Engineer: What surface of zebrafish cereblon's CULT domain does this 65-residue minibinder cover?

Target: CTSLCCKQCQDTEITSKNEIFSLSLYGPMAAYVNPHGYVHETLTVYKASNLNLIGRPSTLHSWFPGYAWTIAQCRTCSSHMGWKFSAVKKDLSPPRFWGLTRSALLPTI

Starting binder: MMEFHMQPPIRSTAEEVRERFRRAPGVSLRSLEPAEDAQGRPYWEIIFVAEPGSRAARRILRQFR

Predicted starting complex, target first:
Amino acid sequence: CTSLCCKQCQDTEITSKNEIFSLSLYGPMAAYVNPHGYVHETLTVYKASNLNLIGRPSTLHSWFPGYAWTIAQCRTCSSHMGWKFSAVKKDLSPPRFWGLTRSALLPTI
Amino acid sequence: MMEFHMQPPIRSTAEEVRERFRRAPGVSLRSLEPAEDAQGRPYWEIIFVAEPGSRAARRILRQFR
Repeated sequence: CTSLCCKQCQDTEITSKNEIFSLSLYGPMAAYVNPHGYVHETLTVYKASNLNLIGRPSTLHSWFPGYAWTIAQCRTCSSHMGWKFSAVKKDLSPPRFWGLTRSALLPTI
Repeated sequence: MMEFHMQPPIRSTAEEVRERFRRAPGVSLRSLEPAEDAQGRPYWEIIFVAEPGSRAARRILRQFR
């Protein structure tokens, strides 16, 4: 089974292991520290589904230079799943991707 | 081992930051660059490598709170 689902709902498919890609030398999972000091272990994937986007894209405190983030929540239960990252600079590859909070996904990876 | 990305306010010189990482066994500094937020406030763009959940990672993160 390659599905990665919302941990809270258990049945809502968010992405697939086939979508995982690496932005860092140490794999597709990295720890990102937010302005309040909380650490978010974040998995990067090319595509995701069953997510609602909250608000407008913002570049403020973006972890990925050249990308704006938009909050993403599970469509079913509204739990926080991570962010959509959209390129604001030309010629960035990939032009869009998702950063999904490791603790919000099942199965544990 | 995992990359950690943090963006603390600049409260010390680059050399002081490098020294903190040099004194931190189990942590390896990969990148240290100055940057400014949308309001023009300076911060360090820091990338380091450590084992997630380790004492080494917790110790270094505490120094930048």

Analyst: It covers an exposed strand and nearby loops. The binder's first strand makes backbone hydrogen bonds to target A31 and V33, with side chains resting against that strand and target Y26. All structures and binding effects here, however plausible, are computed rather than measured.

Engineer: The first candidate changes H to I at position 5, M to W at 6 and R to T at 65. What happens?

Analyst: Binder H5 pairs with the target strand and touches its Y32, M6 meets target V33, and R65 has no lasting partner. The mutations are predicted to be neutral, so the parent sequence, the best so far, stays. I5 keeps the backbone bonds and reaches target Y26, while W6 still covers target V33. The preserved pairing may matter more than the added contact.

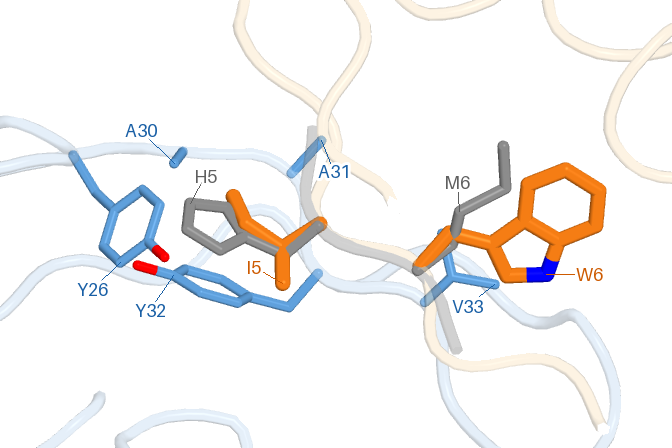
H to I at 5 and M to W at 6, with old side chains gray, new ones orange, and target residues including Y26, Y32 and V33 blue. Only one of the repeated predictions is pictured each time, with dashes for its possible hydrogen bonds; some don't hold up in repeat predictions, and the text doesn't count them.

Engineer: And F to W at position 4, M to F at 6 and R to Q at 65?

Analyst: Binder F4 lies against target A31, and M6 against target V33. Predicted binding is about the same. Both contacts persist, W4 adds target V39, and Q65 grazes target G37. Larger rings seem tolerated here without adding much.

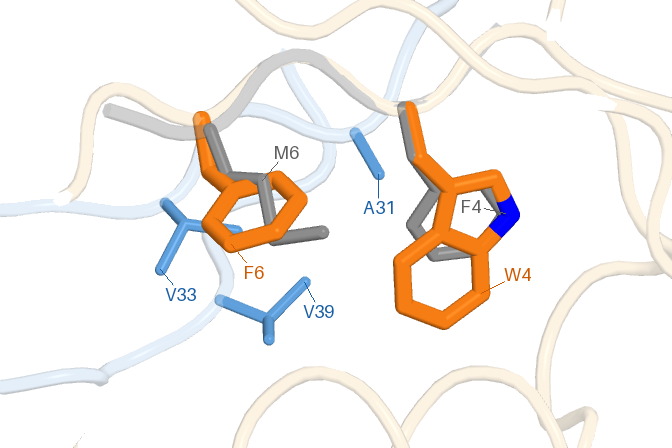
F to W at 4 and M to F at 6, beside target A31, V33 and V39.

Engineer: What about M to D at position 2, E to R at 3 and H to L at 5?

Analyst: Binder M2 nestles among target M29, A30, A31 and E41, while E3 touches target Y26 and, like H5, pairs with the strand. This candidate is far less likely to bind, by the model. No reliable placement emerges, and the three effects cannot be separated.

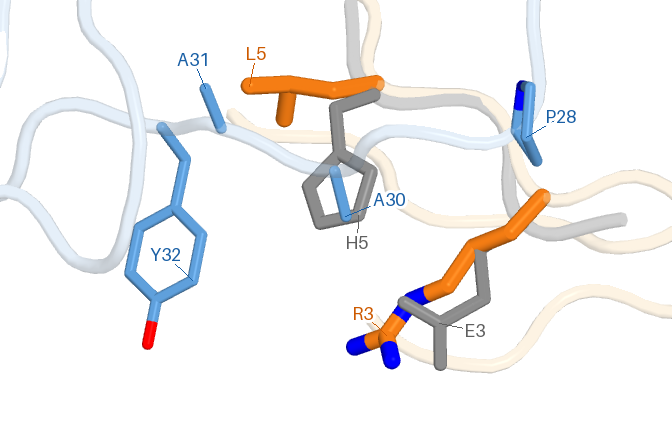
H to L at 5 and E to R at 3 near target A31 and Y32, with the old binder overlaid on the new pose.

Engineer: M to Y at position 2, E to V at 3 and R to N at 65?

Analyst: Of these, only M2 and E3 hold the target steadily, both at its A31. The set is expected to hurt badly. The binder's position becomes uncertain, and losing M2 is one possible cause.

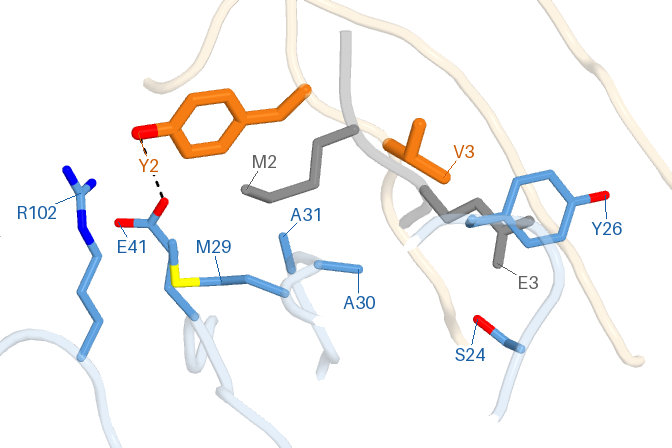
M to Y at 2 and E to V at 3, near target Y26, A31 and E41.

Engineer: What does M to E at position 2 do alone?

Analyst: It replaces the methionine beside target A30, A31 and E41. Predicted binding is far weaker, with no dependable pose. A carboxylate probably suits neither the nonpolar alanines nor the neighbouring negative charge.

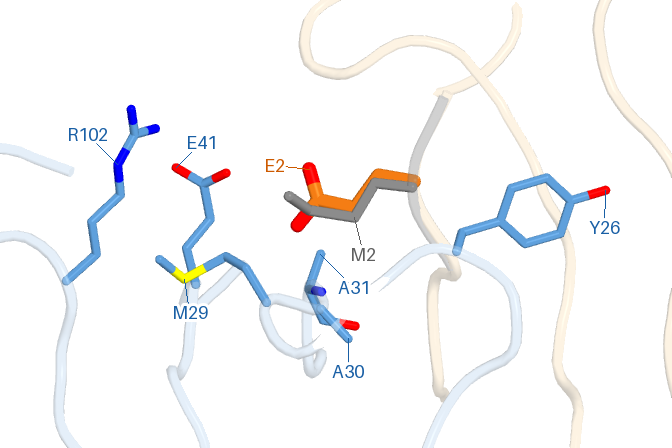
M to E at 2, among target M29, A30, A31 and E41.

Engineer: How about M to F at positions 2 and 6, with Y to F at 43?

Analyst: Both methionines rest on the target strand, while Y43, in the binder's third strand, has no stable contact. The combination is predicted to be strongly deleterious, leaving the docking unresolved. Since F6 is tolerated in an earlier candidate, suspicion falls on the rigid ring at 2, though it isn't isolated.

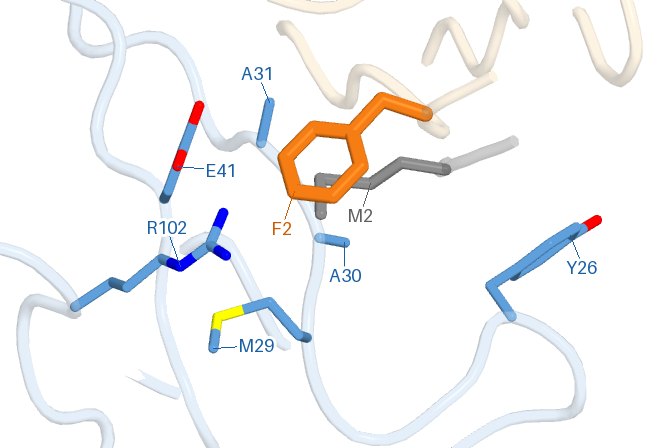
M to F at 2, near target A30, A31 and E41.

Engineer: And P to Y at position 52?

Analyst: This loop proline only brushes target E41. The modelled interface deteriorates sharply, with no trustworthy arrangement. So faint a contact doesn't explain that; perhaps proline shapes the loop, or tyrosine crowds it.

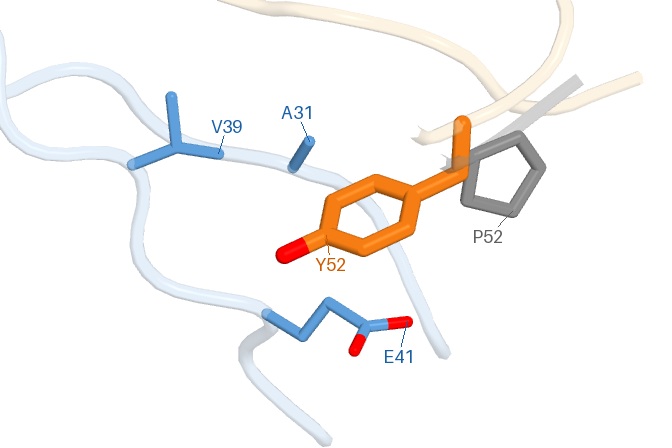
P to Y at 52, beside target A31, V39 and E41.

Engineer: M to L at position 2?

Analyst: Methionine touches target M29, A30, A31 and E41. The swap is expected to hurt, though less than glutamate. Leucine reaches the same residues, so its branched shape may fit less well than a flexible, unbranched chain.

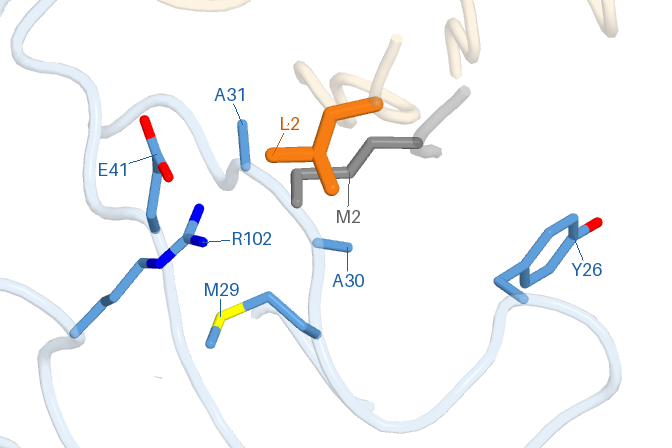
M to L at 2, among target M29, A30, A31 and E41.

Engineer: M to F at position 1?

Analyst: The terminal methionine leans on target Y26. The mutation is predicted to be neutral. F1 hardly reaches that tyrosine, while binder R30 now does, suggesting M1's contact is replaceable.

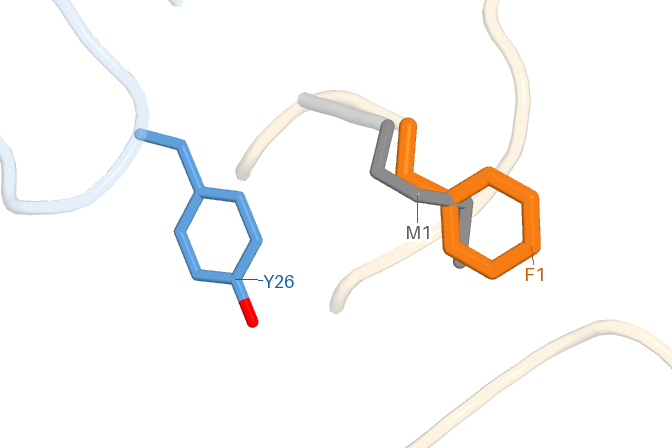
M to F at 1, beside target Y26.

Engineer: What about E to Y at position 3 and Q to Y at 7?

Analyst: Binder E3 touches target Y26 and bonds to target A31, while Q7, in a loop, hydrogen-bonds to the backbone of target S62. The modelled interface improves greatly, and this becomes the parent sequence. Y3 keeps the old contacts, and Y7 lies against target W63 and bonds to its backbone. Binder H5 and I47 also gather around target Y26, and P52 settles against target E41. Aromatic packing at both ends of the strand plausibly helps, but neither mutation can take sole credit.

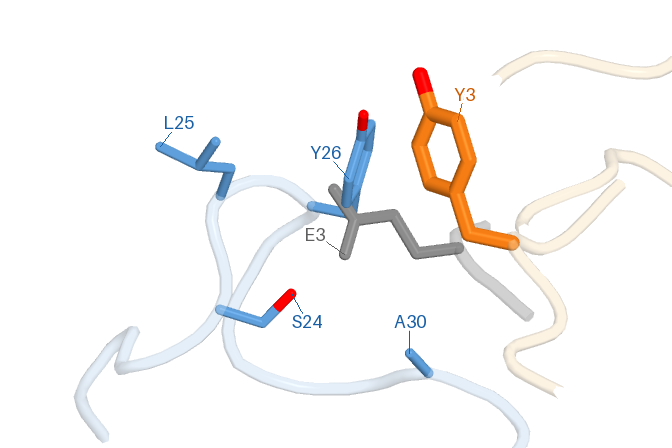
E to Y at 3, near target S24, L25, Y26 and A30.

Engineer: From there, A to L at position 35, L to I at 61 and R to Q at 65?

Analyst: Binder L61, in the second helix, touches target V33; the others lack steady partners. Predicted binding is stronger, and all three carry forward. L35 reaches target P65 from the second strand, I61 spans target V33 and G37, and Q65 bonds to that glycine's backbone. The wider footprint may outweigh losing binder P52's packing.

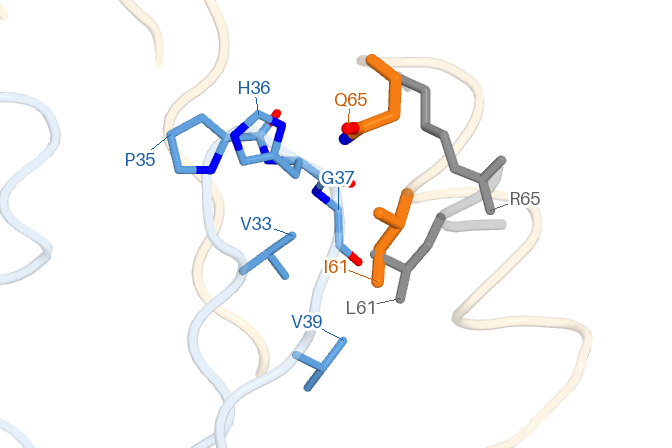
L to I at 61 and R to Q at 65, near target V33, H36 and G37.

Engineer: M to F at position 2, Y to P at 7 and Q to R at 65?

Analyst: Binder M2 sits against target A30, A31 and E41, while Y7 and Q65 bond to target W63 and G37 respectively. By the model, binding is much less likely, and no convincing pose remains. Each mutation replaces an interface residue, so any could contribute.

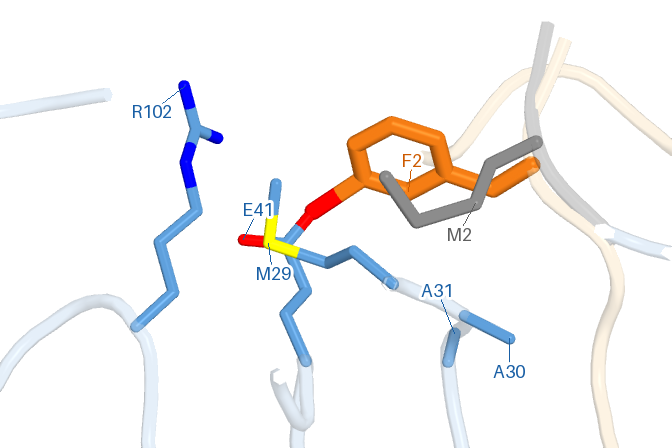
M to F at 2, beside target A30, A31 and E41.

Engineer: M to E at position 2, H to L at 5 and Q to R at 65?

Analyst: Besides those M2 and Q65 contacts, this involves H5, which pairs with the strand and touches target Y26 and Y32. The set is predicted to be highly deleterious. The binder shifts: E2 takes over Y3's bond to target A31, M1 moves against target A31 and E41, L5 touches only target V33, and R65 loses the hydrogen bond. The strand apparently slips a residue, perhaps keeping glutamate away from target E41.

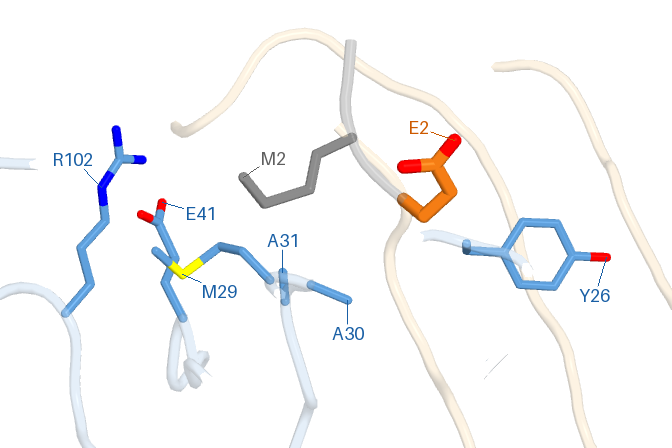
M to E at 2, near target Y26, A31 and E41.

Engineer: E to R at position 45?

Analyst: This third-strand glutamate skims target P65. The mutation is expected to help slightly and joins the parent sequence. R45 has no persistent target partner, so contacts don't explain the gain.

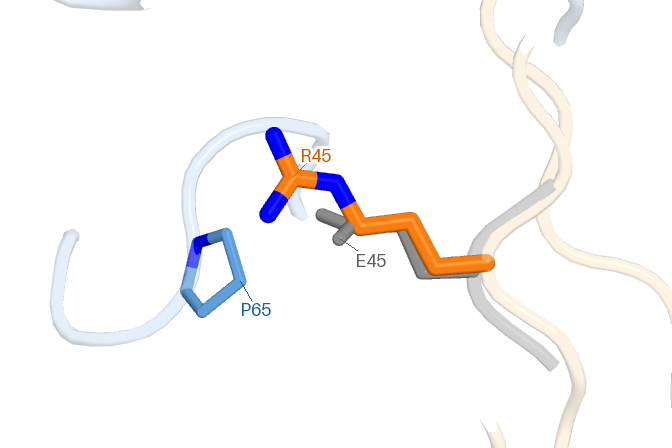
E to R at 45, near target P65.

Engineer: Y to H at position 3?

Analyst: Binder Y3 rests on target Y26 and bonds to target A31. Predicted binding hardly changes, so tyrosine stays. H3 keeps both interactions, although binder H5 leaves target Y26. A smaller ring appears sufficient.

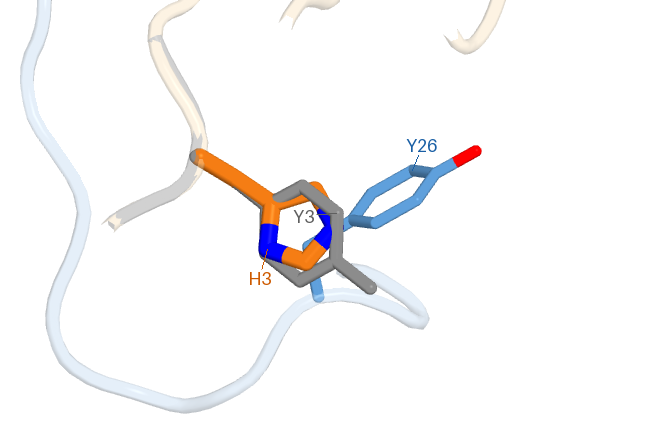
Y to H at 3, beside target Y26.

Engineer: Which design is best overall?

Analyst: The one carrying Y3, Y7, L35, R45, I61 and Q65. Its interface is confidently modelled, and its predicted binding is far stronger than the starting binder's.

Final binder: MMYFHMYPPIRSTAEEVRERFRRAPGVSLRSLEPLEDAQGRPYWRIIFVAEPGSRAARRIIRQFQ

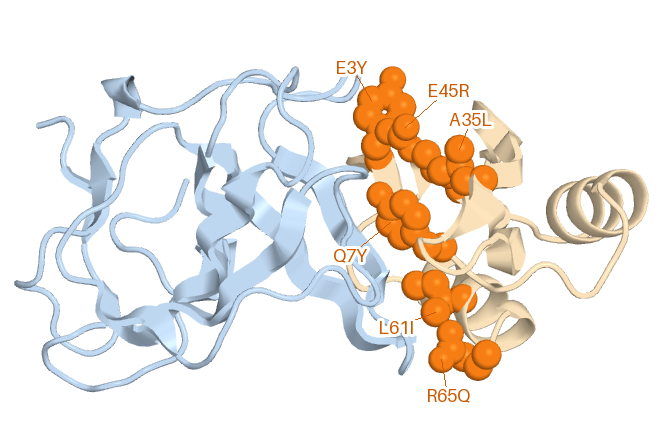
The final complex, with the target pale blue, the binder pale orange and side chains that differ from the start as orange spheres.

Engineer: What does this target want from a binder?

Analyst: The predictions favor a strand whose positions 3 and 5 pair with the backbone of target A31 and V33, with methionine at 2 against target A30, A31 and E41. They favor a ring at 3 beside target Y26 together with tyrosine at 7 on target W63, while positions 4 and 6 accept large nonpolar side chains. At the edges, aliphatic residues at 35 and 61 and glutamine at 65 are expected to help as a group. The predictions argue against tyrosine in place of binder P52 and against replacing M2, especially with an acidic residue; even leucine falls short there.